Designing a minibinder against a MarR family regulator

The target is a MarR family transcriptional regulator from Xanthomonadaceae.

Target sequence: MAFKRHPSELAKFIQNAKGENCVRARLWYAMRVLRSFTVSDLLAVAEIENRRTTSSFLNTLARAGFLVARRGNRGRREETSFRLARNSGPQCPAVLRNGAAVWDFNTNTEHPVK

Starting binder sequence: DPRYRRRLLYFRKPGGIIRSALVVQPRDGRVVRIIALPDFDPDSPAAIRAHERNVEREFARALAELQ

The two are predicted to dock like this:
């Protein structure tokens, strides 16, 4: 099956933006290998500079059920840790509708950001 | 050492060269060490063998430092 009727457009956006959004593909790959991580871990491993956009992406994925976040100990300056909860496959999820939903290309399902 | 796991990540660089990182994680998942390994040419069998030796050496070194 070449795609769901809606997802072919999303696949094109992801592939066209892959050169622009290779950061998110690198992050997703690293998440799947590490399984548990902080934002700092991902920035270091994938050699990514932009902390704010990385943190925003992780929080969006967590609100869509792909990650579980556990707040760190603020008194010890510990970062929030994340655990990969939905690991459906190698294709990086796409954020839709300005952050309202996340598309899972591995299962062709849409997950609301809550 | 059963307390720690090693993870390897590979990233493509321009020219077909591979950048790799060795990550040491305890079973509970918090990363304790990230080690940048030398870049290598994946089309060179000798480079692949050297990479594999580097992984073994650096992981053993990291475990010794964590003991």
């Amino acid at each position: 099956m070449a795609f769901k009727r809606h997802p072919s457009e999303l696949a094109k956006f992801i592939q066209n933006a892959k050169g622009e959004n290779c950061v998110r593909a690198r992050l997703w790959y690293a998440m799947r290998v590490l399984r548990s991580f902080t934002v700092s871990d991902l920035l270091a491993v994938a050699e990514i500079e932009n902390r704010r956009t990385t943190s925003s992406f992780l929080n969006t994925l967590a609100r869509a059920g792909f990650l579980v976040a556990r707040r760190g100990n603020r008194g010890r300056r510990e970062e929030t840790s994340f655990r990969l909860a939905r690991n459906s496959g190698p294709q990086c999820p796409a954020v839709l509708r300005n952050g309202a939903a996340v598309w899972d290309f591995n299962t062709n399902t849409e997950h609301p950001v809550k | 050492d059963p307390r720690y796991r090693r993870r390897l990540l590979y990233f493509r660089k321009p020219g077909g060269i591979i950048r790799s990182a060795l990550v040491v994680q305890p079973r509970d998942g918090r990363v304790v060490r990230i080690i940048a390994l030398p870049d290598f040419d994946p089309d060179s069998p000798a480079a692949i063998r050297a990479h594999e030796r580097n992984v073994e050496r650096e992981f053993a070194r990291a475990l010794a430092e964590l003991q």

The structures and binding effects described here may be plausible, but all are computed rather than measured.

The first variant, R6P, is predicted to bind far more weakly than the starting design. R6, in the binder's first strand, has no lasting contact with the target, yet with proline there no reliable bound arrangement emerges. Proline lacks a backbone NH and fits poorly in strands, so it probably distorts the segment that presents the binder's R7, L9 and F11 to the target.

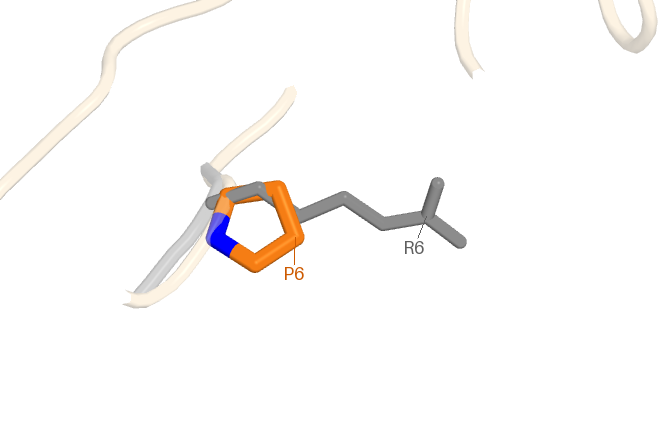
R6P overlaid on the earlier pose, with the old side chain gray and the new one orange; target residues, blue in close-ups, are too distant to appear. In every panel, a dashed line is a polar contact in that particular model; the text counts only contacts that most of the models share.

V23L, in the second strand, comes out far behind in the prediction. The binder's V23 rests against the target's L34, whereas the leucine variant cannot be placed on the target with confidence. Both side chains are hydrophobic, which suggests that shape matters: valine is smaller and especially well suited to a strand.

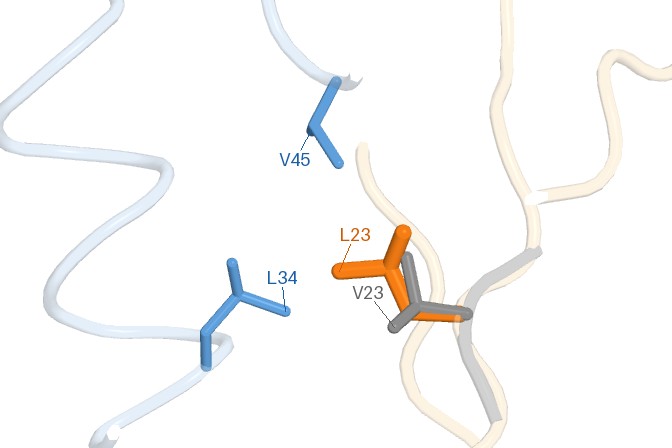
V23L overlaid on the earlier pose, with target residues L34 and V45.

At the same position, V23E is a much poorer predicted binder, also without a dependable fit. Glutamate would put a charge beside the target's nonpolar L34, where it is likely to lose water and get little in return.

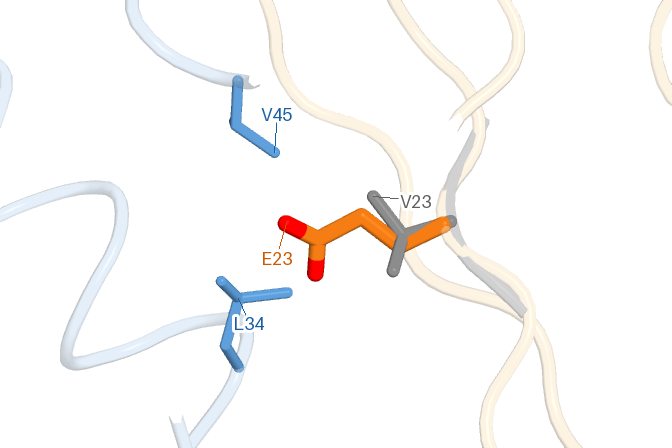
V23E overlaid on the earlier pose, beside the target's L34 and V45.

The loop edit G29Q leaves predicted binding about the same. Glycine only grazes the target's S36, and glutamine does no more despite its length and its capacity for hydrogen bonds. The edit is not kept.

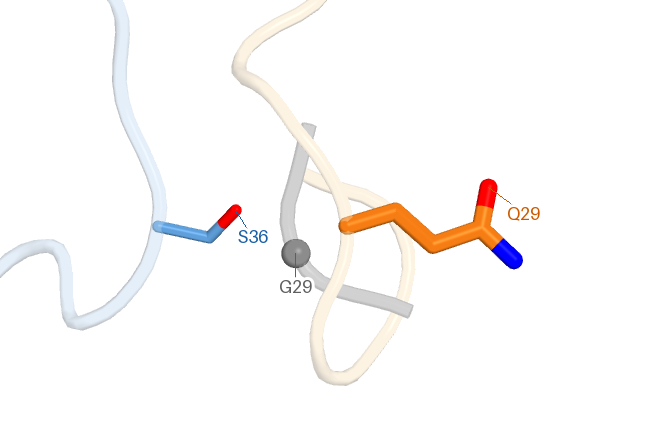
G29Q and the target's S36, with the old binder overlaid on the new pose.

Q25E is predicted to bind much more weakly. From the binder's second strand, Q25 hydrogen-bonds to the target's backbone at L34 and S36; with glutamate, the placement of the binder becomes uncertain. The two side chains have nearly the same shape, but charged glutamate cannot donate a hydrogen bond, so the loss of glutamine's amide is a likely cause.

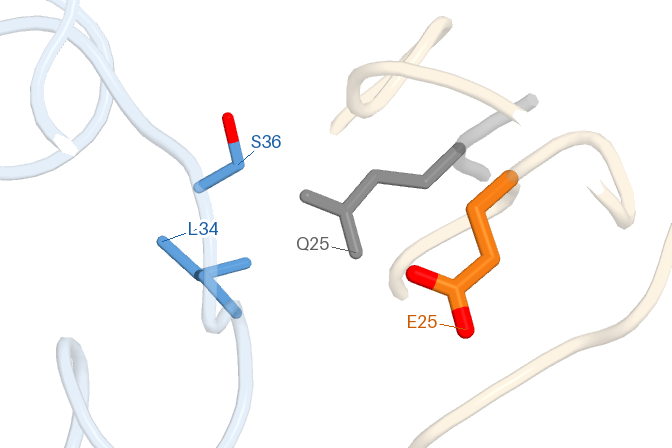
Q25E with target residues L34 and S36.

With Y10K, in the first strand, the design falls far behind in the prediction and has no convincing docked structure. The binder's Y10 makes a backbone hydrogen bond to the target's Y29. Lysine could in principle do that too, so this contact does not explain the result. Perhaps the aromatic ring helps hold the strand in position.

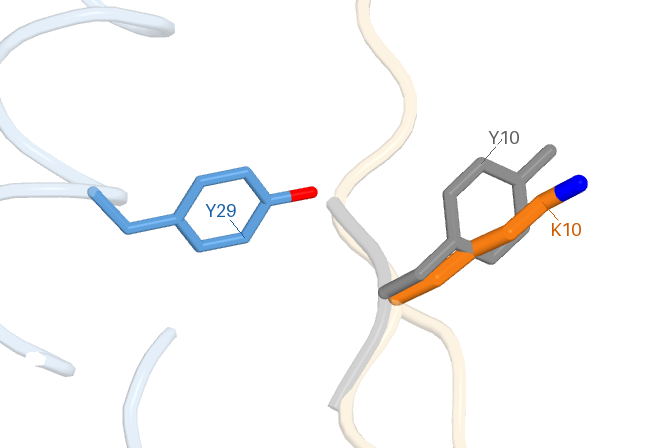
Y10K with the target's Y29.

A21V is predicted to bind more tightly. Alanine at this second-strand position has no persistent target contact, while valine just reaches the target's V45. So light a touch may be only part of the explanation, since valine also favors strand structure more than alanine does and may steady the sheet. This variant becomes the best design so far, and A21V is carried forward.

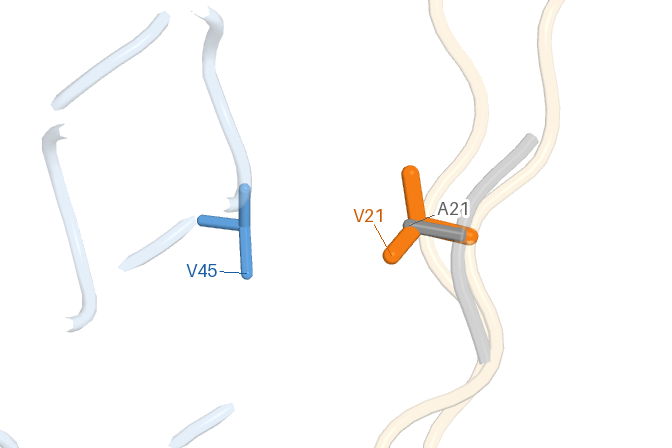
A21V with the target's V45.

Adding A36R, in the third strand, comes out level in the prediction. Arginine forms a salt bridge with the target's E47, where alanine had no regular partner. The attraction may be offset by the cost of ordering a long side chain and drawing charges out of water. Alanine stays.

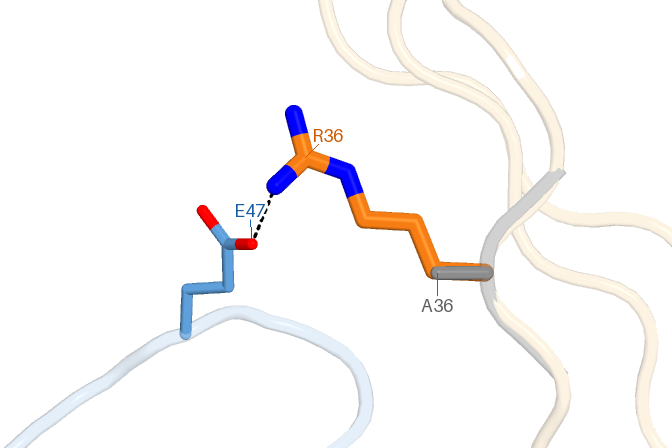
A36R and the target's E47, with the old binder overlaid on the new pose.

Q25Y is a poorer predicted binder than the best design so far. The hydrogen bonds to the target's backbone at L34 and S36 disappear, and tyrosine finds no stable contact to replace them. Elsewhere, the binder's R7 loses touch with the target's L34, while its R30 settles against the target's S36, F37 and T38. These new contacts apparently do not compensate, which again points to the value of the glutamine amide.

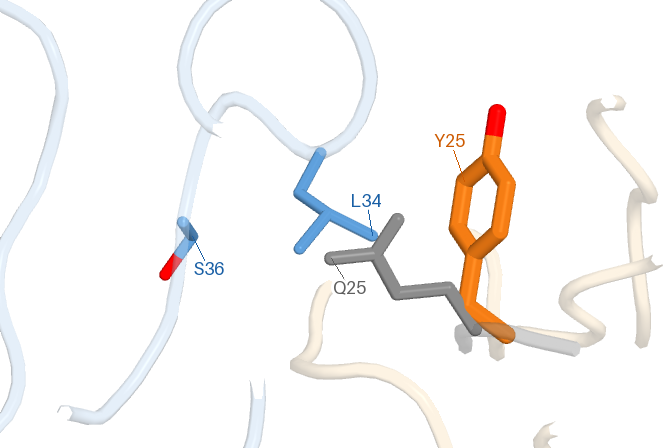
Q25Y with target residues L34 and S36.

The first-strand edit L9M comes out far behind in the prediction. Methionine lies against the same target residues as leucine: Y29, A30, V33 and V45. The binder's R7 again loses its contact with the target's L34, while its R30 meets the target's T38 and forms a salt bridge with D41. These shifts do not clearly account for so large a drop. Branched leucine may fill this hydrophobic patch more snugly than flexible methionine.

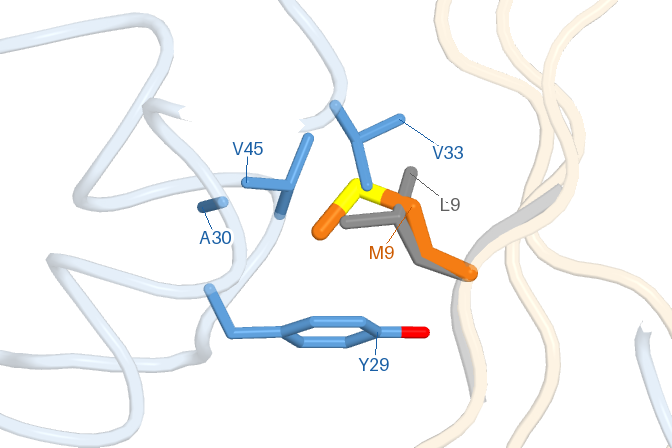
L9M with the target's Y29, A30, V33 and V45, the old binder overlaid on the new pose.

Y10W is predicted to bind about as tightly as the best design so far. Tryptophan preserves the backbone hydrogen bond to the target's Y29 and leans on the target's E9, L10 and F13. Taken with the lysine result, this suggests that the position suits an aromatic ring but gains little from a bigger one. Tyrosine is retained.

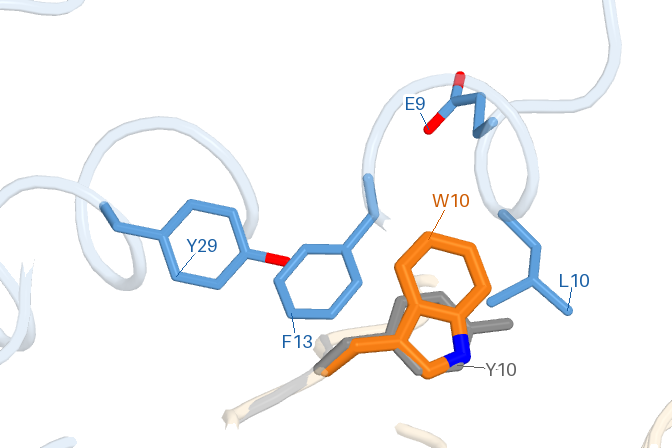
Y10W with the target's E9, L10, F13 and Y29, the old binder overlaid on the new pose.

K13R, further along the first strand, comes out ahead in the prediction. Lysine has no consistent partner on the target, but arginine makes a salt bridge with E47, and the binder's R19 gains a hydrogen bond to the backbone of the target's A44. Arginine's longer reach and broad charged tip plausibly let it engage a carboxylate that lysine misses. K13R joins A21V in the best design so far.

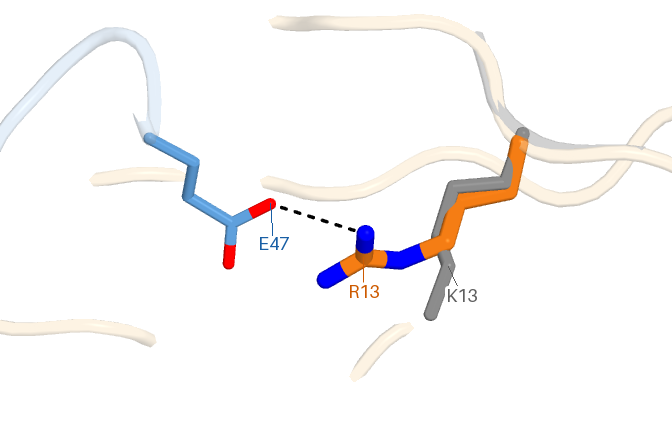
K13R and the target's E47, with the old binder overlaid on the new pose.

F40L, in a binder loop, makes little difference to predicted binding. Either side chain sits against the target's L10. The binder's R12 gains a hydrogen bond to the backbone of the target's F13, and its P42 and I48 pick up contacts with the target's I14 and L10, respectively. Meanwhile, the binder's L8 parts from the target's E9. The position seems to accept either hydrophobic residue, and the edit is not carried forward.

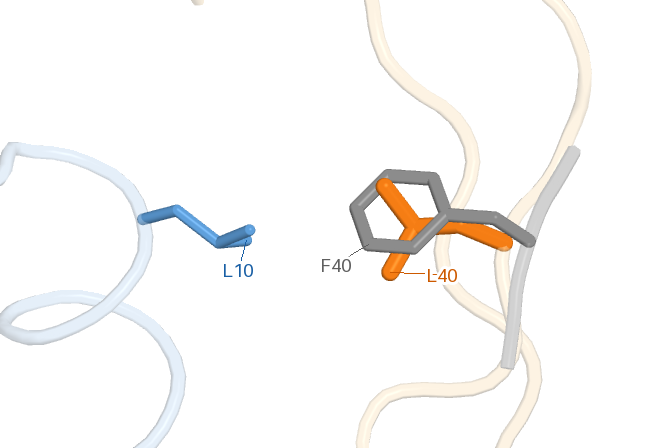
F40L with the target's L10.

P26A is a better predicted binder. Neither proline nor alanine at this second-strand position keeps up a contact with the target, although I48 in the binder's helix now meets the target's L10. The benefit is presumably indirect: removing proline may relax the binder's backbone right beside Q25. The edit is kept along with A21V and K13R.

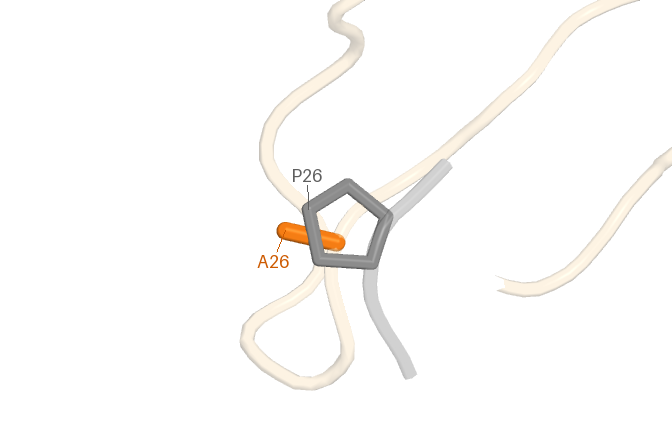
P26A, with no target residue near enough to be drawn.

On that background, L9R is predicted to bind far more weakly. Leucine nestles among the target's Y29, A30, V33 and V45, while the arginine variant yields no trustworthy complex. A long, positively charged side chain is probably hard to bury in this largely nonpolar patch.

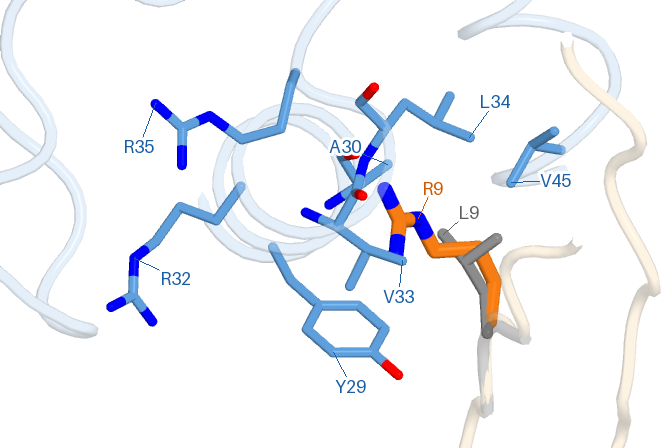
L9R overlaid on the earlier pose, with target residues Y29, A30, R32, V33, L34, R35 and V45.

L9E puts the opposite charge there and lands far behind in the prediction. Leucine's hydrophobic contacts again give way to an uncertain binding arrangement. With both charges and methionine all faring badly, the site appears to select for shape as well as nonpolar character.

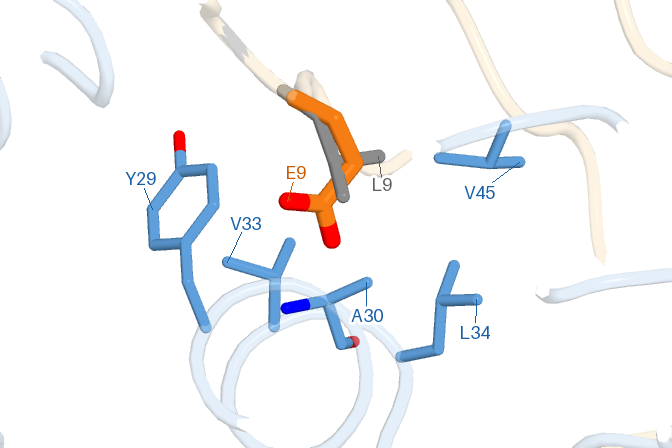
L9E overlaid on the earlier pose, with target residues Y29, A30, V33, L34 and V45.

The best design overall is A21V/K13R/P26A. It is predicted to bind far more tightly than the starting design, and its interface is modelled with confidence.

Final binder sequence: DPRYRRRLLYFRRPGGIIRSVLVVQARDGRVVRIIALPDFDPDSPAAIRAHERNVEREFARALAELQ

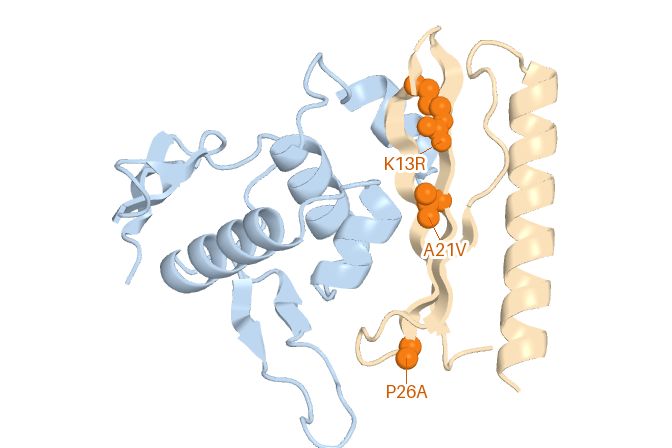
The final complex, with the target pale blue, the binder pale orange and the side chains changed by A21V/K13R/P26A as orange spheres.

Against this target, the predictions favor a binder whose strands lay well-fitted hydrophobic side chains across the helical surface formed by Y29, A30, V33, L34 and V45. On the binder, that means leucine at position 9, compact valine at 23 and valine rather than alanine at 21. The binder's R7, F11 and I34 also cover this surface, though no variant tests them. Position 10 does best with an aromatic residue: in the final design, the binder's Y10 lies against the target's E9, L10 and F13 while keeping its backbone bond to Y29. Binder position 40 takes phenylalanine or leucine.

Around that core, the predictions favor glutamine at binder position 25, bonding to the target's backbone at L34 and S36, and arginine at 13, joining the binder's R19 in pairing with the target's E47. They prefer alanine to proline at 26, and disfavor proline at 6, the charged replacements tried at 9, 10, 23 and 25, and tyrosine at 25. Even the mild-looking L9M and V23L carry large predicted costs, and an extra contact, as with A36R, does not by itself make a better predicted binder.